The target is aldoketomutase from Burkholderiaceae.

Target sequence: MSKFLHLMIRVESLDRSIAFYQNAFGMRESHRLDFDTFTLVYLRDPESGAEIELTLNKGTTTPYTHGTGYGHVAFAVDDIEAFRDRLLSLGLQPGDLKSLTHNGAIAARFFFITDPDGYKIEVLSREGHYV

Starting minibinder sequence: GMSPEDRRFARRVTGSDEYLMELYEEALRRTGDPDAAEAEVAESFALTALAASGSEKARRVARVLRLDFRELRRRQ

Backbone model:
Amino acid sequence: MSKFLHLMIRVESLDRSIAFYQNAFGMRESHRLDFDTFTLVYLRDPESGAEIELTLNKGTTTPYTHGTGYGHVAFAVDDIEAFRDRLLSLGLQPGDLKSLTHNGAIAARFFFITDPDGYKIEVLSREGHYV
Amino acid sequence: GMSPEDRRFARRVTGSDEYLMELYEEALRRTGDPDAAEAEVAESFALTALAASGSEKARRVARVLRLDFRELRRRQ
Repeated sequence: MSKFLHLMIRVESLDRSIAFYQNAFGMRESHRLDFDTFTLVYLRDPESGAEIELTLNKGTTTPYTHGTGYGHVAFAVDDIEAFRDRLLSLGLQPGDLKSLTHNGAIAARFFFITDPDGYKIEVLSREGHYV
Repeated sequence: GMSPEDRRFARRVTGSDEYLMELYEEALRRTGDPDAAEAEVAESFALTALAASGSEKARRVARVLRLDFRELRRRQ
């Protein structure tokens, strides 16, 4: 048996990314490992226990590219309209709220937002499959 | 006091008085200083606004949250 633990992303600034995930999504720092050439910070979702691992490579001064194959991580939220409005008030730039239809029925309601390093995040209404 | 407009803005930014106070309590445990704890939390929200929207929004966020903390702590 296995357990899913985390997704890792490389970031240009630990403080900036920690603040973003904490203030936008309620994630909290759970662990930190500081090495000579890099630092790892773990941000935990209090509900699920899943984590994002932030990697800071010391000395890196240019933005990372994400290639053609990067997708996104996703969060489910209870009141997606109010959640989106809060992100706007915080100064973030969430995309338009959309619906995904499958076989004539709404399968998801969602929008995208980008984190400080350009990683895409899907925000979904907590309903149907996305609970 | 805090203007009605600033209070509405604080609620939109934080989403929850409870969550904001949780962040404050954690910072207070680390710093041992209520003023330092408030500043840490307010500057964290300001950093998020700065990265996304620039310094004017960041300064407003920091100012409004410091005022909001003063009111929230008085209610305790």

All structures and effects on binding described here are computed predictions, not bench measurements.

Round 1 makes F9Y/V13L in the binder's first helix, where F9 grazes target S89 and V13 rests on target S89 and L90. Predicted affinity rises, and this becomes the parent, the design that further substitutions build on. Y9 packs against target S89 and hydrogen-bonds to its backbone, while L13 keeps valine's partners. The added hydroxyl or the larger aliphatic side chain could each be responsible.

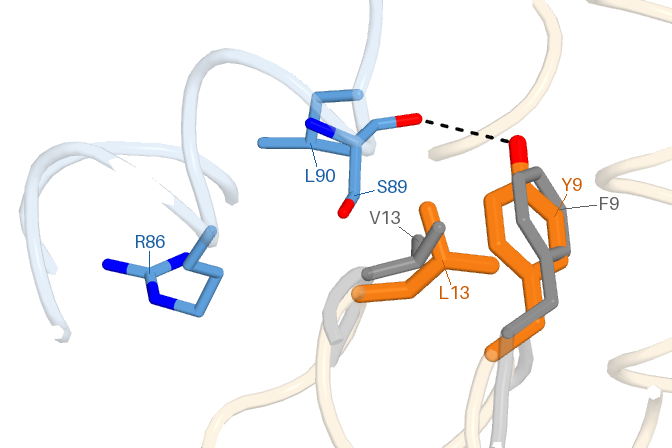
F9Y/V13L beside target R86, S89 and L90, with old side chains gray, new ones orange and target residues blue. In every panel, a dashed line is a polar contact in that particular model; the text counts only contacts that most of the models share.

Round 2 tries E26R/A51F. E26, on helix 2, forms a salt bridge with target R28, and A51, on helix 3, lies against target R16. The variant ranks far lower and is dropped. It cannot be placed reliably on the target, but arginine facing arginine would be repulsive, and a phenyl ring may not fit where a methyl group sat.

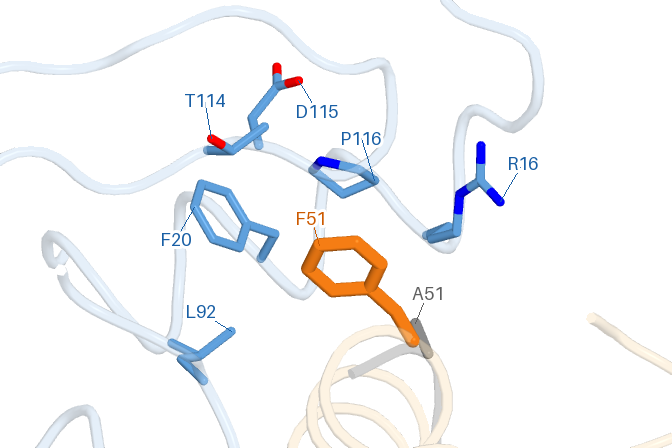
A51F among target R16, F20, L92, T114, D115 and P116.

In round 3, Y9F/R12K alters two binder residues that hydrogen-bond to target S89. The ranking is essentially unchanged, so the parent stays. F9 still leans on that serine, while K12 only brushes target R86 and S89. Both hydrogen bonds disappear, suggesting that neither contributes much.

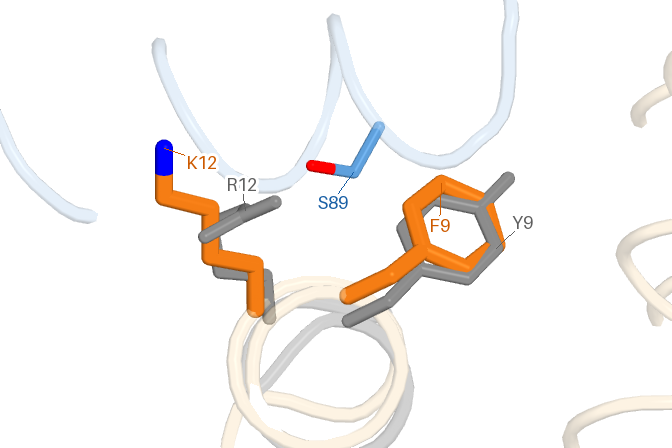
Y9F/R12K next to target S89.

Round 4 combines R29A/K57L. R29, on helix 2, has no persistent target contact, and K57, on helix 4, skims target residues L88 to G91. Predicted affinity falls steeply, and the pair is discarded. No dependable binding mode emerges, which such sparse original contacts do not explain. Removing two positive charges may disturb the binder's own helical bundle.

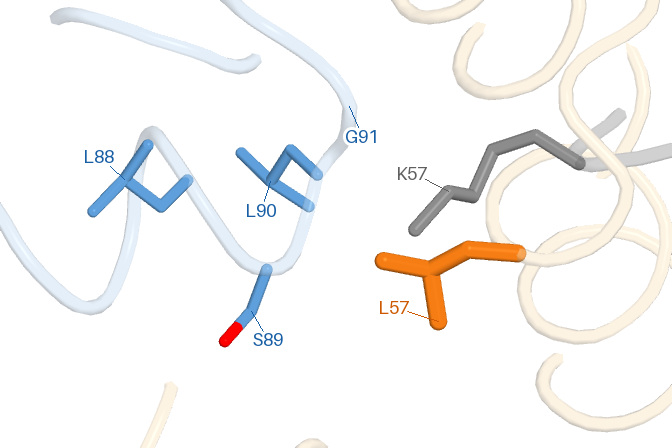
K57L near target L88, S89, L90 and G91.

Round 5, E22D/K57Y, replaces the same lysine and shortens binder E22, which lightly touches target R28. This design ranks far below the parent and has no trustworthy pose. Aspartate may fall short of the arginine, or tyrosine may crowd the interface edge, but the two effects cannot be separated.

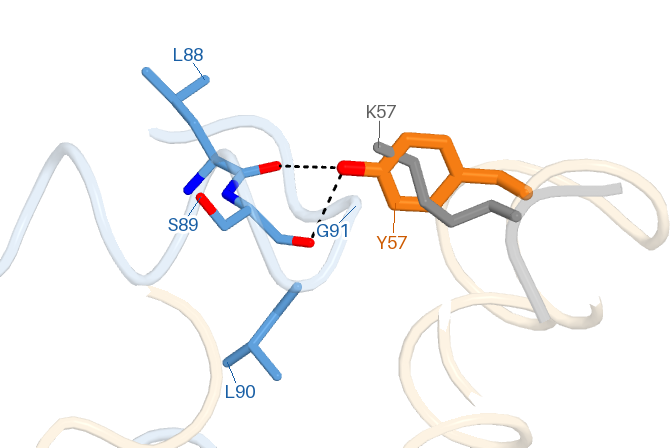
K57Y alongside target L88, S89, L90 and G91.

Round 6 brings T14V/R29A. Binder T14 only just reaches target R86, and R29 has no regular partner on the target. The result is a large fall in predicted affinity, with no convincing placement. R29A has now appeared in two heavy losses, hinting at a structural role for the arginine, although it has never been changed alone.

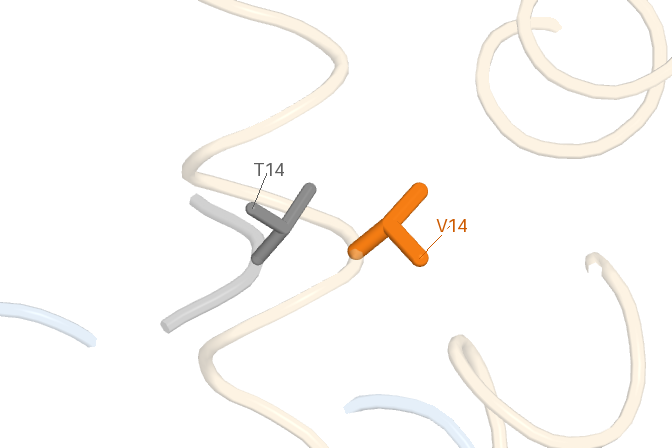
T14V, with the variant laid onto the parent's pose and no target residue near enough to draw.

Round 7 introduces Y19F/D68Y. On helix 2, Y19 hydrogen-bonds to the backbone of target Q22 and covers target G26, while D68, on helix 4, makes no lasting target contact. The design ranks far higher and becomes the parent. F19 packs against target Q22 and G26, and binder T48 regains contacts with target F20 and L90 that lapsed in round 1. The ring may seat better without its hydroxyl, but Y68, though it does not engage the target, could act through the binder's fold.

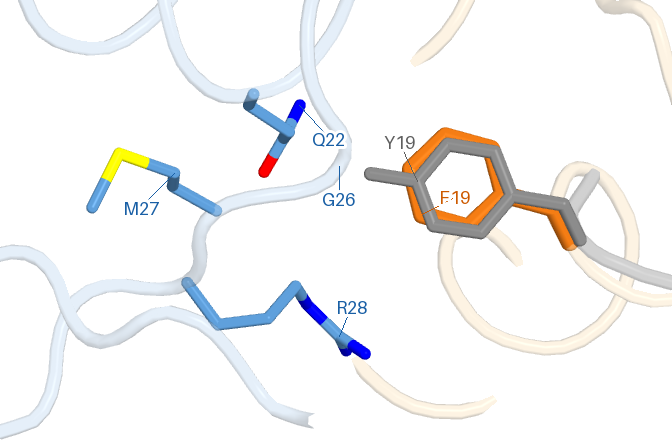
Y19F with target Q22, G26, M27 and R28.

In round 8, F19N/D33S exchanges the ring lying on target Q22 and G26, along with a binder loop residue outside the interface. Predicted affinity falls, and the parent is retained. N19 merely grazes target R28, and S33 finds no partner. A small polar amide probably cannot replace the ring's broad packing surface.

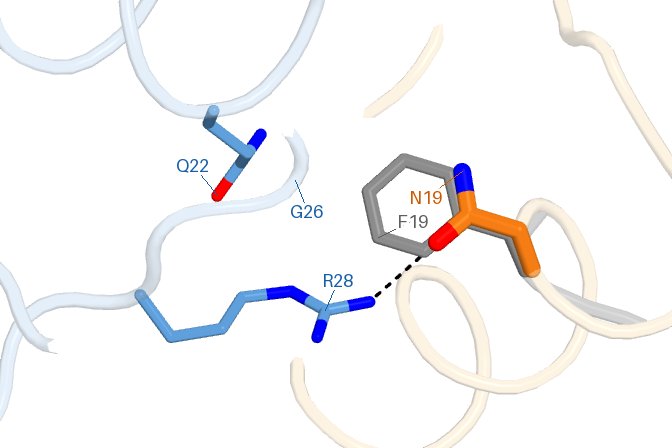
F19N near target Q22, G26 and R28.

Round 9 tests Y9Q/K57Y, where Y9 bonds to the backbone of target S89 and K57 now rests on target G91. The variant ranks about level and is not adopted. Q9 lets go of the target, but Y57 packs on target S89 and G91 and hydrogen-bonds to the serine's backbone, so one tyrosine may compensate for the other. Its tolerance here casts suspicion on E22D in round 5, though the parent differed.

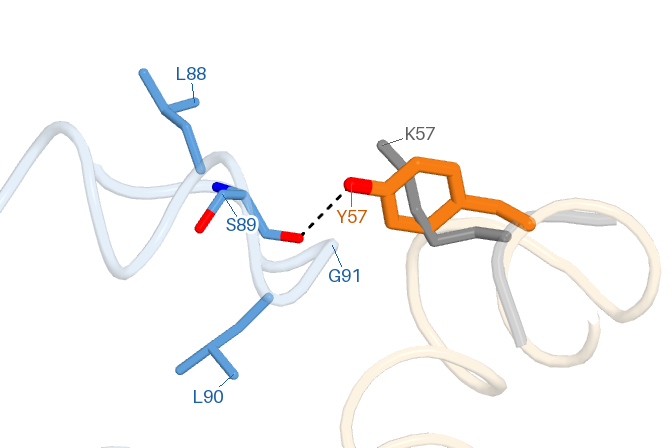
K57Y beside target L88, S89, L90 and G91.

Round 10 makes F19L/E26Q, changing both the ring over target Q22 and G26 and the acid paired with target R28. Predicted affinity falls sharply, so neither is kept. L19 and Q26 each make only glancing contact with that arginine, and binder S44 loses its hydrogen bond to target Q22. Giving up flat packing and charge pairing together probably loosens helix 2.

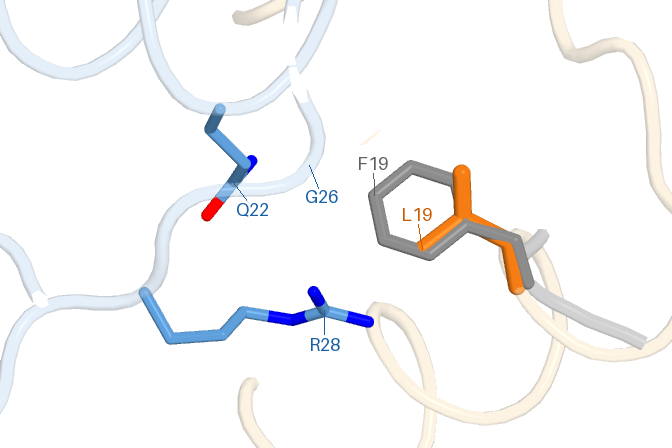
F19L with target Q22, G26 and R28.

Round 11 tries A52N/K57L. A52 touches target L92 and makes a backbone hydrogen bond to target Q93, while K57 sits against target G91. The pair ranks lower and is set aside. N52 preserves alanine's contacts, but L57 scarcely reaches the target, and binder T48 slips off target L90. Looser packing may be the cause, or the cost of placing an amide against a leucine.

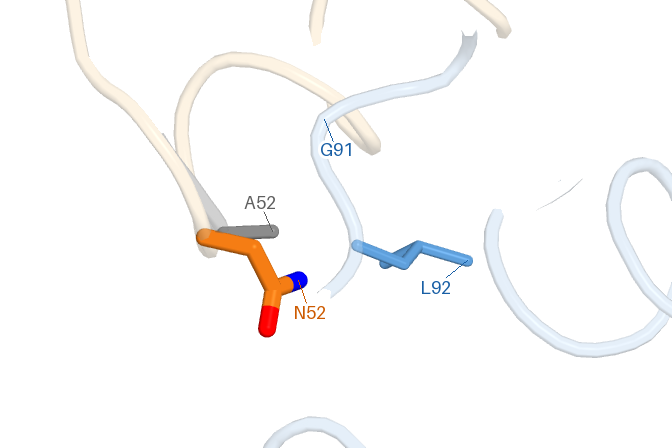
A52N next to target G91 and L92.

In round 12, L13F/A51S changes the leucine on target S89 and L90 and the alanine on target R16. Predicted affinity holds steady, and the parent stands. Both new residues keep the same partners. Position 13 apparently has room for a larger hydrophobe, and position 51 for a small hydroxyl.

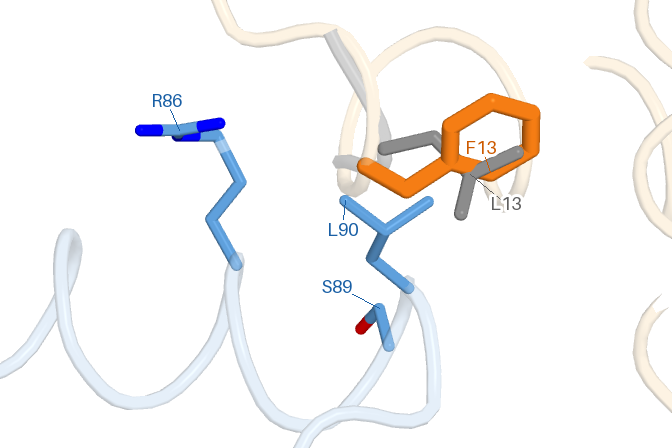
L13F beside target R86, S89 and L90.

Round 13, L13T/L47I, alters that leucine again, together with L47, which lies across target D15 and R16 from helix 3. It ranks far lower. T13 retains target L90 but loses S89, and I47 shifts to target R16 and A19. Both replacements are beta-branched, which changes their reach and suits helices less well, so either could account for the loss.

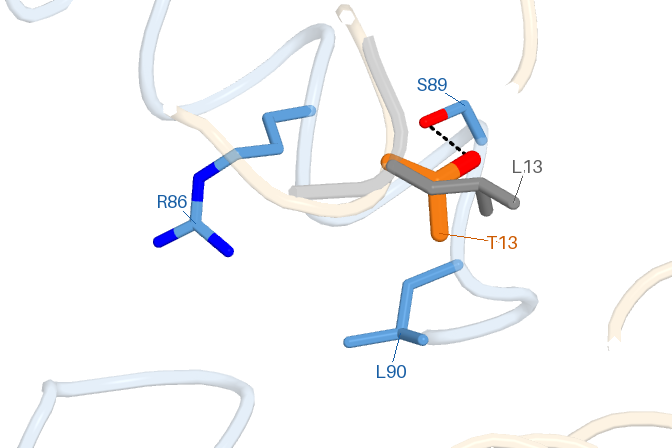
L13T near target R86, S89 and L90.

Round 14 pairs E22Q/F45N. In this parent, binder E22 forms a salt bridge with target R28, and F45 packs against target N23. Predicted affinity falls a long way, and the complex has no reliable arrangement. Neutralizing the acid removes a charge pair, while asparagine at 45 may deprive both the interface and the binder's core of hydrophobic bulk.

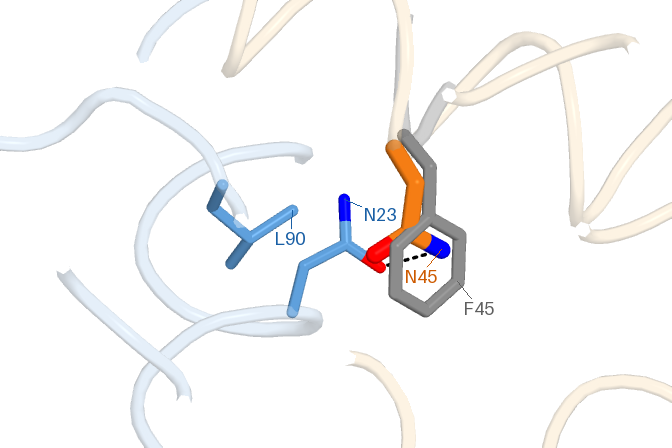
F45N with target N23 and L90.

Round 15 makes L23Q/E26D, where binder L23 contacts target Q22 and R28, and E26 pairs with the same arginine. The ranking hardly moves, leaving the parent in place. Q23 hydrogen-bonds to the backbone of target Q22, D26 keeps the salt bridge, and nearby contacts rearrange. Charge seems to matter more than length at position 26.

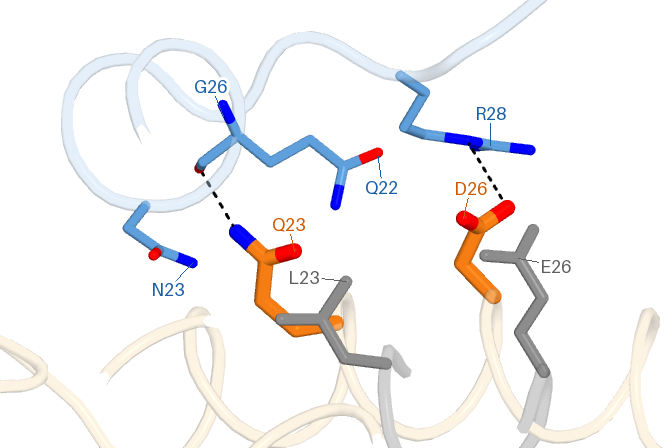
L23Q/E26D among target Q22, N23, G26 and R28.

Round 16 tests F19L/L47K, replacing the ring on target Q22 and G26 and the leucine on target D15 and R16. The variant ranks far lower, without a credible docked position. Lysine could be repelled by target R16 despite the neighboring aspartate, but F19L also featured in an earlier large loss and may be enough alone.

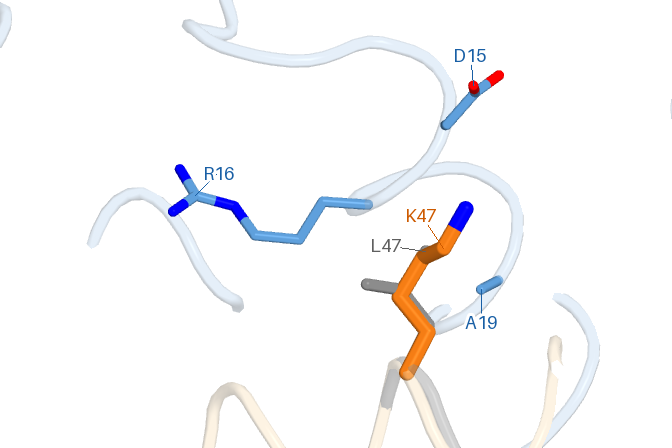
L47K beside target D15, R16 and A19.

In round 17, F19Y/K57M restores the hydroxyl to that ring and replaces the lysine touching target G91. Predicted affinity is about the same, and the parent is kept. Y19 again bonds to the backbone of target Q22 and packs on target G26 and R28, while M57 maintains lysine's contact. Either ring seems acceptable, so D68Y may have mattered in round 7, unless M57 masks a cost here.

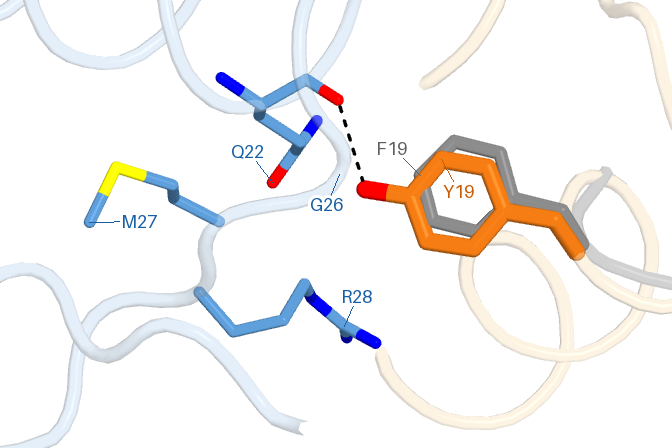
F19Y near target Q22, G26, M27 and R28.

Round 18 applies F19Q/A51Q to the ring over target Q22 and G26 and the alanine against target R16. This ranks far below the parent. Q51 reaches target P116 as well as R16, but Q19 disengages, and binder S44 and K57 lose their respective contacts with target Q22 and G91. The missing ring is the likelier cause, given the other nonaromatic variants, though bulk at 51 may contribute.

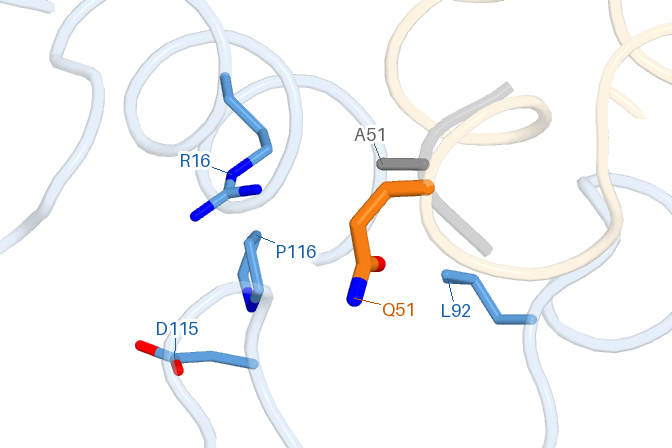
A51Q with target R16, L92, D115 and P116.

Round 19 makes S55P/R70E in helix 4, where neither residue has a steady target contact. Predicted affinity rises, and both substitutions are kept. The new residues also stay clear of the target, so contacts do not explain the gain. Proline may stiffen the start of the helix, or glutamate may improve the binder's charge balance.

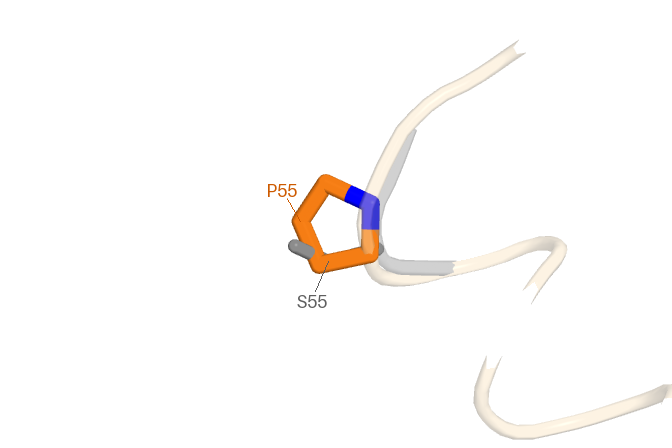
S55P, with no target residue close enough to show.

The best design carries F9Y/V13L/Y19F/S55P/D68Y/R70E. It ranks far higher than the start, and its interface is predicted with confidence.

Final sequence: GMSPEDRRYARRLTGSDEFLMELYEEALRRTGDPDAAEAEVAESFALTALAASGPEKARRVARVLRLYFEELRRRQ

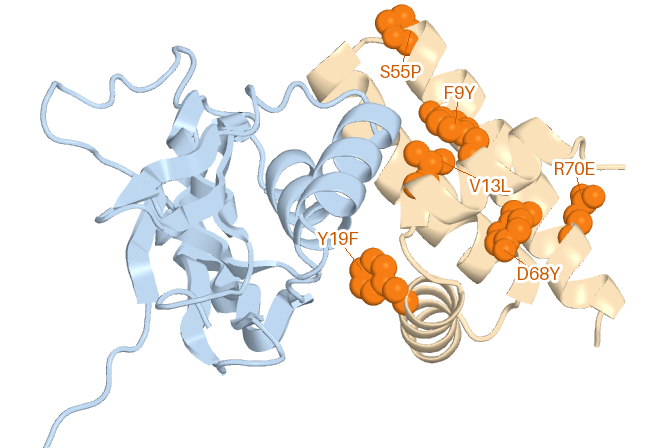
The whole final complex, with the target pale blue, the binder pale orange and side chains that differ from the start as orange spheres.

The predictions favor a binder whose third helix carries the center of the interface. S44 and T48, never varied, hydrogen-bond to target N23, with F45 packed alongside and L47 against target D15 and R16. Small residues appear to suit binder positions 51 and 52, facing target R16 and L92. On helix 2, the preference is for an aromatic ring at 19 over target Q22 and G26, and for acids at 22 and 26 near target R28. Helix 1 does best with a sizeable hydrophobe at 13 against target S89 and L90, whereas binder positions 9, 12 and 23 are more forgiving.

The clearest thing to avoid is a nonaromatic residue at 19. Designs also rank lower when they lose the acid at 26, the ring at 45, the leucine at 47 or the arginine at 29, or carry bulk at 51 or leucine at 57, although all of these judgments rest on paired substitutions. Positions away from the target deserve attention too, since changes there alone can raise predicted affinity.